Engineer: An arginine near the end of the target's chain juts into the binding site. The target is an RNA-binding S4 domain-containing protein from Alphaproteobacteria: MAGDEKASLRIDKWLWYARFFKTRSIASTVCNGGRVRIGGKAVSKASQLIKPDDVLTFTQGANIRVVKILALGSRRGPAPEARELYEDLAPIDNQKSPKAVPIGNTAVRDMGAGRPTKKDRRDIDKLREAD

The starting binder is a nanobody, numbered sequentially like the target: QVQLVESGGGLVQAGGSLRLSCTASGYNFFVEIMAWYRQAPGKERELVAAIKVNGRTIYADSVKGRFTISRDNTKNTVSLQMDSLKPEDTAVYYCNAGVILFRTLGLEEFWGQGTQVTVSS

This is the structural model for those sequences.
């Protein structure tokens, strides 16, 4: 391999490095509590490994964060250093309150029209997990 | 709530091209995967193409090399460029999205109402 940099890191440690949680114990609790996803996959263990380019969705207090991992980091550094570890894909300031109740074309959950085949569902599931 | 709105369907001669578009709108959600499915009369709905937020794609064998899926993550828009269209491509095309809702962190699937594509000889 080129270089000896880490290829992955535990998700709870990374969340702590990136300063999303004050302690690693809190980060672990959030991960074990089912409040974190990597892409579309729910995280079941705080020891789950992550890598650069993974997209995390998780609860931070009353807020939801969606971040793309840019770097794993080597420590829990000061806030400016921590902010360099990720790209914020859903900034809290840009999360808008719902406008007036939506009217018009509503996305339709399955209304009894044809269903995807089992093969197609497997292909989608494989795509979802391919990171 | 999430709404999916398709556009771009229509009538085209064999060998022609169409570009379908679909936008996911609403608040407090994240679109993880967007896809196009199609259903011809009397047939099962089949996956045409899908694209993940990171740009990774899949295609049905019947459309590889002719169709290209792309997405704009800032607008939550997916497009399907359909080239070298054949009469066999005639179907209703449905936009589909796998969405993480912020209130629950639940992964849910949403469908558009469909847009007709008709390819004549």
């Amino acid at each position: 391999m080129a270089g000896d940099e880490k290829a992955s890191l535990r998700i709870d440690k990374w969340l702590w490095y990136a300063r999303f949680f004050k302690t690693r114990s809190i980060a672990s609790t959030v991960c074990n509590g089912g409040r974190v996803r990597i892409g579309g996959k729910a995280v079941s263990k705080a020891s789950q490994l992550i890598k650069p380019d993974d997209v995390l969705t998780f609860t931070q207090g009353a807020n939801i964060r969606v971040v793309k991992i840019l770097a794993l980091g080597s420590r829990r550094g000061p806030a400016p250093e921590a902010r360099e570890l990720y790209e914020d894909l859903a900034p809290i300031d840009n999360q808008k309150s719902p406008k007036a109740v939506p009217i018009g074309n509503t996305a339709v959950r399955d209304m009894g029209a044809g269903r995807p085949t089992k093969k197609d569902r497997r292909d989608i599931d494989k795509l979802r997990e391919a990171d | 709530q999430v709404q999916l709105v398709e556009s771009g369907g229509g009538l085209v001669q064999a060998g022609g091209s169409l570009r379908l578009s679909c936008t996911a709108s609403g608040y407090n959600f994240f679109v993880e995967i967007m896809a196009w499915y199609r259903q011809a009369p009397g047939k099962e709905r089949e996956l045409v193409a899908a694209i993940k937020v990171n740009g990774r794609t899949i295609y049905a064998d019947s459309v590889k090399g002719r169709f290209t899926i792309s997405r704009d993550n800032t607008k939550n828009t997916v497009s399907l460029q359909m080239d070298s269209l054949k009469p066999e491509d005639t179907a209703v095309y449905y936009c589909n999205a796998g969405v993480i809702l912020f209130r629950t962190l639940g992964l849910e699937e949403f469908w558009g109402q469909g847009t007709q594509v008709t390819v004549s000889s």

Analyst: That arginine is the target's Arg128. Every structure and binding outcome here is a computed prediction, not a measurement.

Engineer: Mutated residues are the binder's, and their partners are the target's. Take arginine 56 to lysine in CDR2, with glycine 98 to glutamine and leucine 105 to phenylalanine in CDR3. Arg56 touches Leu127 and Ala130, Gly98 nothing steadily, and Leu105 Arg35, Arg37 and Ile64. Could this cost some grip?

Analyst: No, the predicted grip tightens greatly. Lys56 keeps the same partners, Gln98 hydrogen-bonds to Arg128, and Phe105 spreads over Arg35 to Arg37 and Thr57 to Thr59. Broader packing and the new bond probably help. All three mutations carry forward as the current lead.

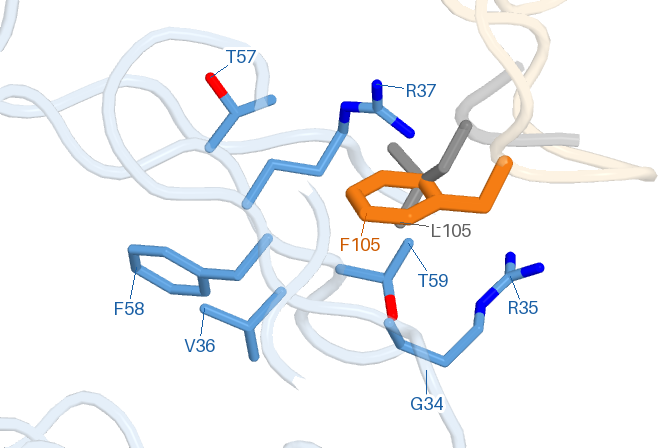
Leucine 105 to phenylalanine near Arg35, Arg37 and Phe58, with the old side chain gray, the new orange and target residues blue. Only one of the repeated predictions is pictured each time, with dashes for its possible hydrogen bonds; some don't hold up in repeat predictions, and the text doesn't count them.

Engineer: How does lysine 52 to serine fare, with phenylalanine 102 to arginine and arginine 103 to serine? Lys52, in CDR2, touches Leu127 and bonds to the Arg128 and Ala130 backbones. Phe102 lies against Thr59 and Ala62 to Ile64, and both CDR3 residues make backbone hydrogen bonds with Arg35.

Analyst: It is predicted to fare worse. Arg102 retains much of the packing, but Ser52 only grazes Leu127 and Ser103 loses contact. The serines may be too short.

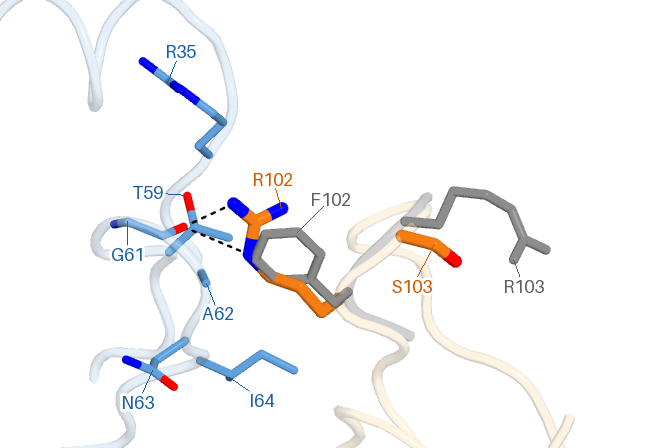
Phenylalanine 102 to arginine and arginine 103 to serine, near Arg35, Thr59 and Ile64.

Engineer: Consider phenylalanine 29 to serine and phenylalanine 30 to tryptophan in CDR1, plus lysine 52 to aspartate. Phe29 brushes Ile64 and Gln95, Phe30 rests on Ile64, Val66 and Ala90, and Lys52 bonds to the target's backbone. Would this bind less well?

Analyst: Yes, far less well in the prediction, with no reliable placement. Aspartate cannot donate lysine's hydrogen bonds, and tryptophan may fit the nonpolar patch poorly.

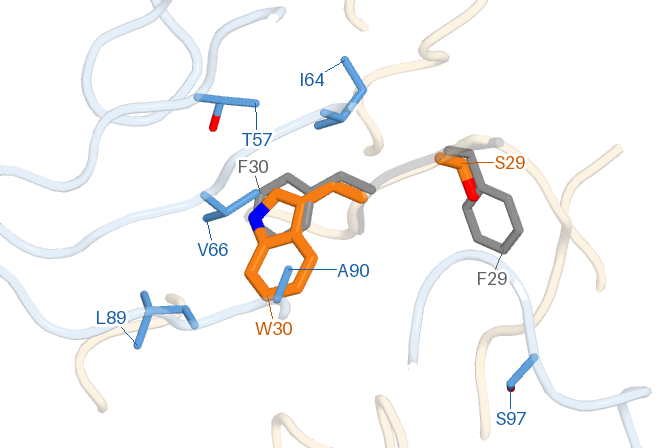
Phenylalanine 30 to tryptophan and phenylalanine 29 to serine, near Ile64, Val66 and Ala90.

Engineer: Glu32, in CDR1, forms a salt bridge with Arg128. In CDR3, Ile100 touches Arg37 and Thr57, and Leu107 touches Arg128. Is glutamate 32 to leucine, with isoleucine 100 to arginine and leucine 107 to glutamine, worse at binding?

Analyst: Yes, much worse as modelled, and its position is uncertain. Removing an acid and adding a base near target arginines is plausibly unfavorable.

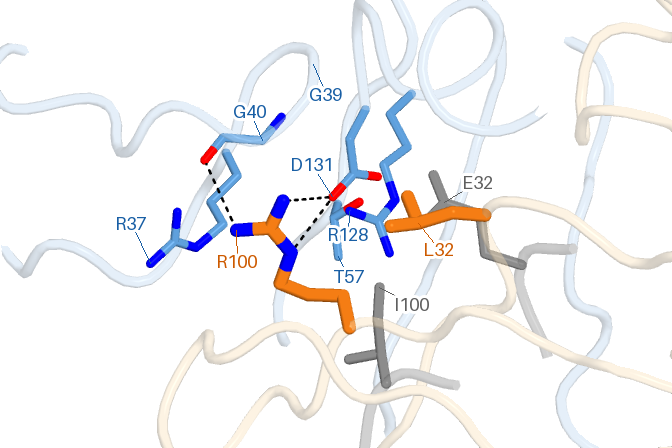
Isoleucine 100 to arginine and glutamate 32 to leucine, near Arg37, Thr57 and Arg128.

Engineer: In CDR1, Asn28 bonds to Ala62's backbone, Phe30 covers the Val66 patch and Glu32 pairs with Arg128. With asparagine 28 to alanine, phenylalanine 30 to arginine and glutamate 32 to isoleucine, is the binder stronger or weaker?

Analyst: Much weaker, by prediction, with no dependable arrangement. Charging a nonpolar contact while removing the salt bridge could explain it.

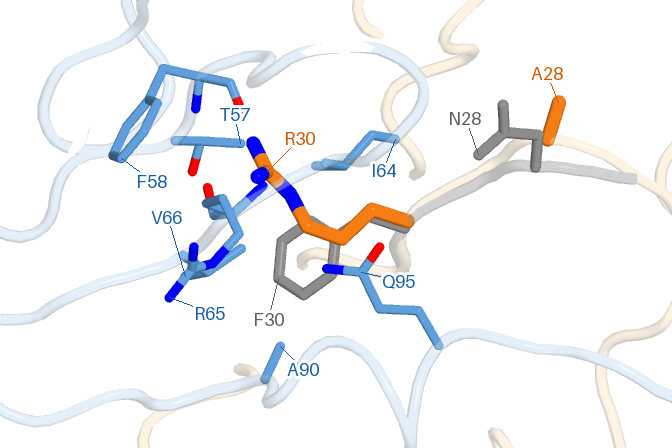
Phenylalanine 30 to arginine and asparagine 28 to alanine, overlaid on the earlier pose near Ile64, Val66 and Ala90.

Engineer: Could phenylalanine 30 to tryptophan, isoleucine 100 to valine and phenylalanine 105 to asparagine cost some grip? The old residues touch Val66, Thr57 and the Arg35 to Arg37 stretch, respectively.

Analyst: Yes, the predicted grip loosens sharply, leaving no convincing complex. Small, polar asparagine probably cannot replace the ring's broad packing, though the other mutations may contribute.

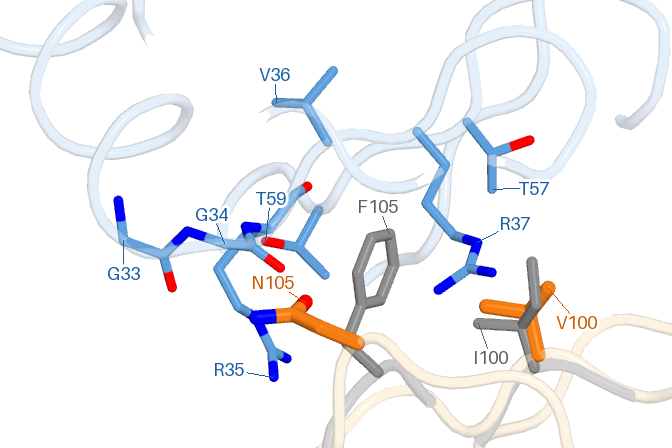
Phenylalanine 105 to asparagine and isoleucine 100 to valine, overlaid on the earlier pose near Arg35, Arg37 and Thr57.

Engineer: How does isoleucine 58 to methionine fare, with phenylalanine 102 to arginine and arginine 103 to serine? Ile58, in CDR2, touches Asp123 and Leu127, and the other two bond with Arg35.

Analyst: Worse, according to the prediction. Met58 loses Leu127, Arg102 sits near the like-charged Arg35, and Ser103 again holds nothing. Both mutants with this CDR3 pair decline, but neither separates its two mutations.

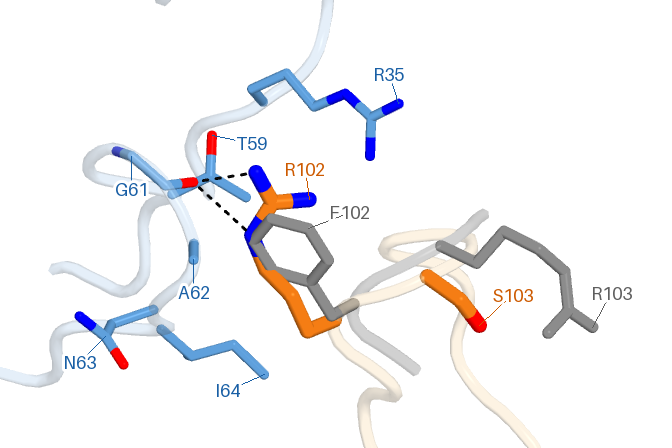
Phenylalanine 102 to arginine and arginine 103 to serine, beside Arg35, Ala62 and Asn63.

Engineer: Would phenylalanine 29 to lysine, glutamate 32 to tryptophan and phenylalanine 102 to tyrosine bind less well? Phe29 skims Ile64, Glu32 pairs with Arg128, and Phe102 lies along Ala62 to Ile64.

Analyst: Yes, predicted binding falls steeply, and no clear pose emerges. Losing the acid beside Arg128 is again a suspect.

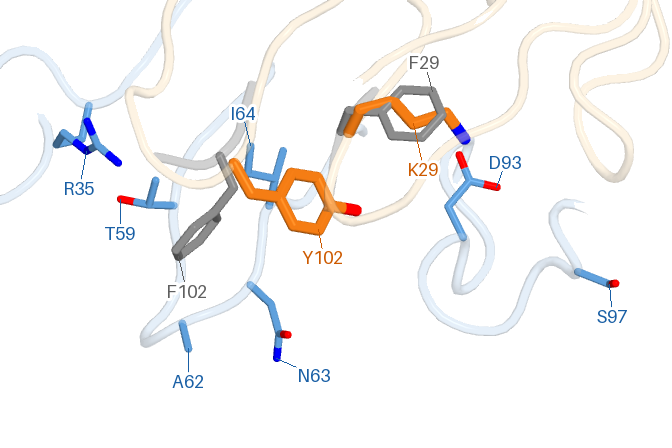
Phenylalanine 102 to tyrosine and phenylalanine 29 to lysine, near Arg35, Asn63 and Ile64.

Engineer: Ala50 and Ile51, in CDR2, only graze Leu127, while Phe105 lies against Val36 and Phe58. Is alanine 50 to glycine, with isoleucine 51 to leucine and phenylalanine 105 to tyrosine, worse at binding?

Analyst: Yes, far worse in the prediction, and not reliably placed. Tyrosine's hydroxyl may not fit, or the CDR2 mutations may unsettle their loop.

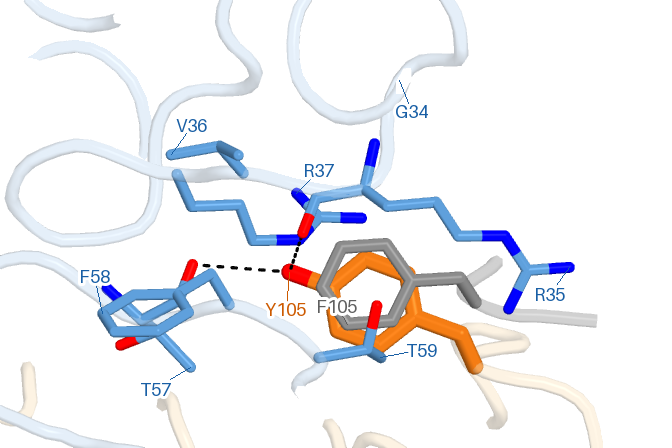
Phenylalanine 105 to tyrosine near Val36, Arg37 and Phe58.

Engineer: Take lysine 56 to arginine, isoleucine 58 to leucine and phenylalanine 105 to leucine. Lys56 and Ile58 both touch Leu127, and Phe105 spans Arg35 to Arg37. Stronger or weaker?

Analyst: Much weaker, as computed, with no trustworthy pose. Two earlier mutations are undone here, suggesting the binder's Gln98 is not enough, though Leu58 clouds the comparison.

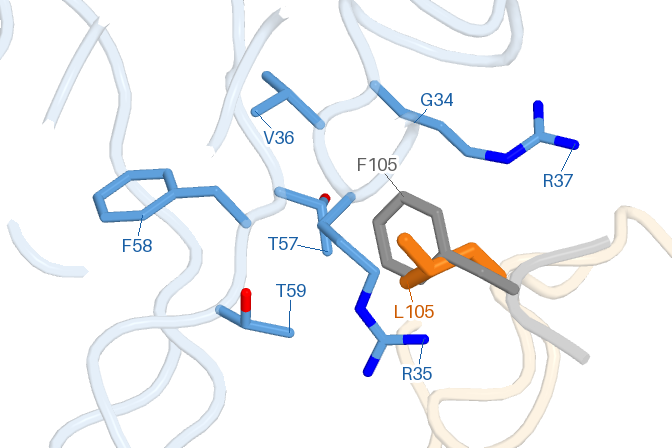
Phenylalanine 105 to leucine near Arg35, Val36 and Thr57.

Engineer: Could isoleucine 33 to valine, lysine 52 to leucine and phenylalanine 102 to asparagine cost some grip? Ile33, in CDR1, touches Ile124, Leu127 and Arg128, Lys52 bonds to the backbone nearby, and Phe102 covers Ala62 to Ile64.

Analyst: Yes, the modelled grip loosens greatly. Val33 reaches only Ile124, Leu52 packs without hydrogen bonds, and Asn102 touches Ile64 and bonds to Ala62's backbone. A thinner hold around Arg128 is the likely cost.

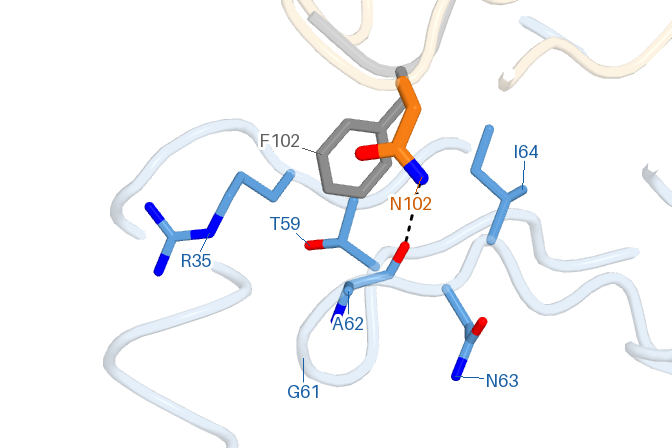
Phenylalanine 102 to asparagine near Ala62 and Ile64.

Engineer: How does phenylalanine 30 to arginine fare, with glutamate 32 to arginine and leucine 107 to isoleucine? Phe30 rests on Ile64 and Val66, and the other two touch Arg128.

Analyst: Far worse, by prediction, without a settled position. Reversing the charge at 32 probably replaces attraction to Arg128 with repulsion.

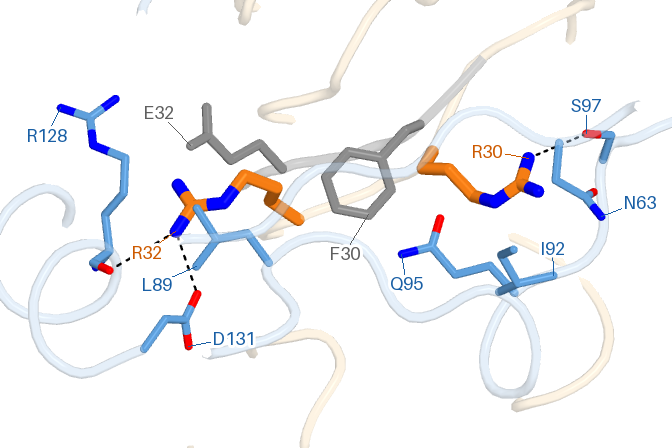
Phenylalanine 30 to arginine and glutamate 32 to arginine, near Leu89, Gln95 and Arg128.

Engineer: Would asparagine 28 to leucine, glutamate 32 to aspartate and phenylalanine 105 to tyrosine bind less well? The old residues engage Ala62, Arg128 and the Val36 region, respectively.

Analyst: Yes, it is expected to bind less well, and the binder shifts. Leu28 brushes Gly40, Asp32 leaves Arg128 for Ile64, and Tyr105 moves to Val66, Leu89 and Ala90. Keeping the charge and a ring seems insufficient, so length and shape may matter too.

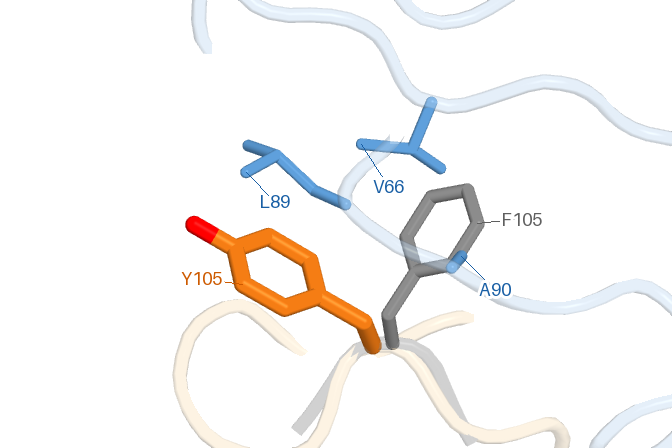
Phenylalanine 105 to tyrosine near Val66, Leu89 and Ala90, with the old binder overlaid on the new pose.

Engineer: Asn28 bonds to Ala62, Asn54 in CDR2 grazes Leu89, Ala130 and Asp131, and Phe102 covers Ala62 to Ile64. Is asparagine 28 to glycine, with asparagine 54 to threonine and phenylalanine 102 to arginine, worse at binding?

Analyst: No, it is predicted to be far better. Thr54 packs against Leu89 and hydrogen-bonds to Asp131, and the binder's Glu32 gains a salt bridge with Arg37. Those gains may help, but Gly28 and Arg102 make little or no contact, so the explanation is incomplete. All three mutations join the current lead.

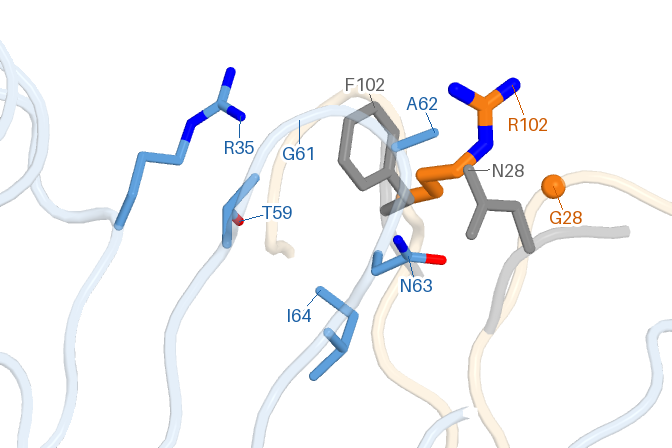
Phenylalanine 102 to arginine and asparagine 28 to glycine, near Arg35 and Ala62.

Engineer: Take alanine 50 to serine, lysine 56 to leucine and phenylalanine 105 to leucine. Ala50 skims Ile124 and Leu127, Lys56 touches Leu127 and Ala130, and Phe105 reaches Arg35 to Arg37, Thr57, Phe58 and Ile64. Stronger or weaker?

Analyst: Much weaker in the prediction, with no credible placement. Leucine again may cover too little at 105, although it is not the only change.

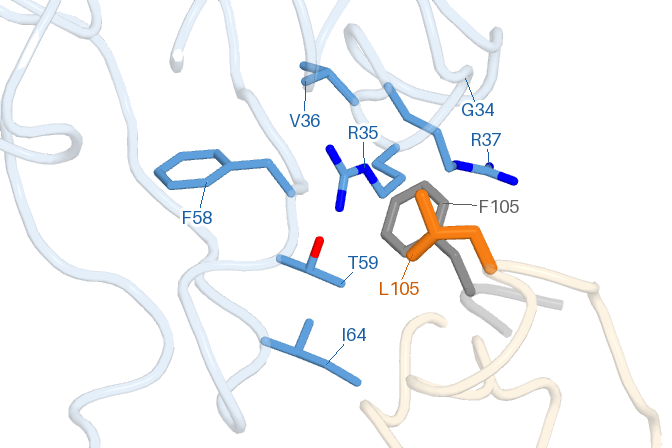
Phenylalanine 105 to leucine near Arg37, Phe58 and Ile64.

Engineer: Which design comes out best?

Analyst: The current lead, which carries Gly28, Thr54, Lys56, Gln98, Arg102 and Phe105. It is predicted to bind far better than the start, with a confidently modelled interface: QVQLVESGGGLVQAGGSLRLSCTASGYGFFVEIMAWYRQAPGKERELVAAIKVTGKTIYADSVKGRFTISRDNTKNTVSLQMDSLKPEDTAVYYCNAQVILRRTFGLEEFWGQGTQVTVSS

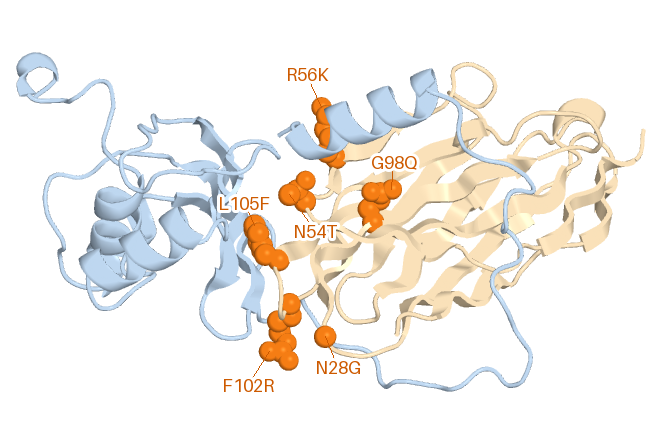
The final complex, target pale blue and binder pale orange, with side chains that differ from the start as orange spheres.

Engineer: What does this target want from a binder?

Analyst: The predictions favor surrounding the target's Arg128 with a glutamate at binder position 32, a hydrogen-bonding glutamine at 98 and a long, positive lysine at 52. They favor isoleucines at 33 and 58 against Leu127, and phenylalanines at 105, by Val36 and Phe58, and at 30, on Ile64 and Val66. The binder's Thr54 and Arg103 add hydrogen bonds, while positions 28 and 102 can give up their contacts.

They disfavor removing, shortening or reversing the acid at 32, replacing Lys52, or exchanging the rings at 30 and 105, even for other aromatics. Since mutations always come in groups, each of these preferences is an inference.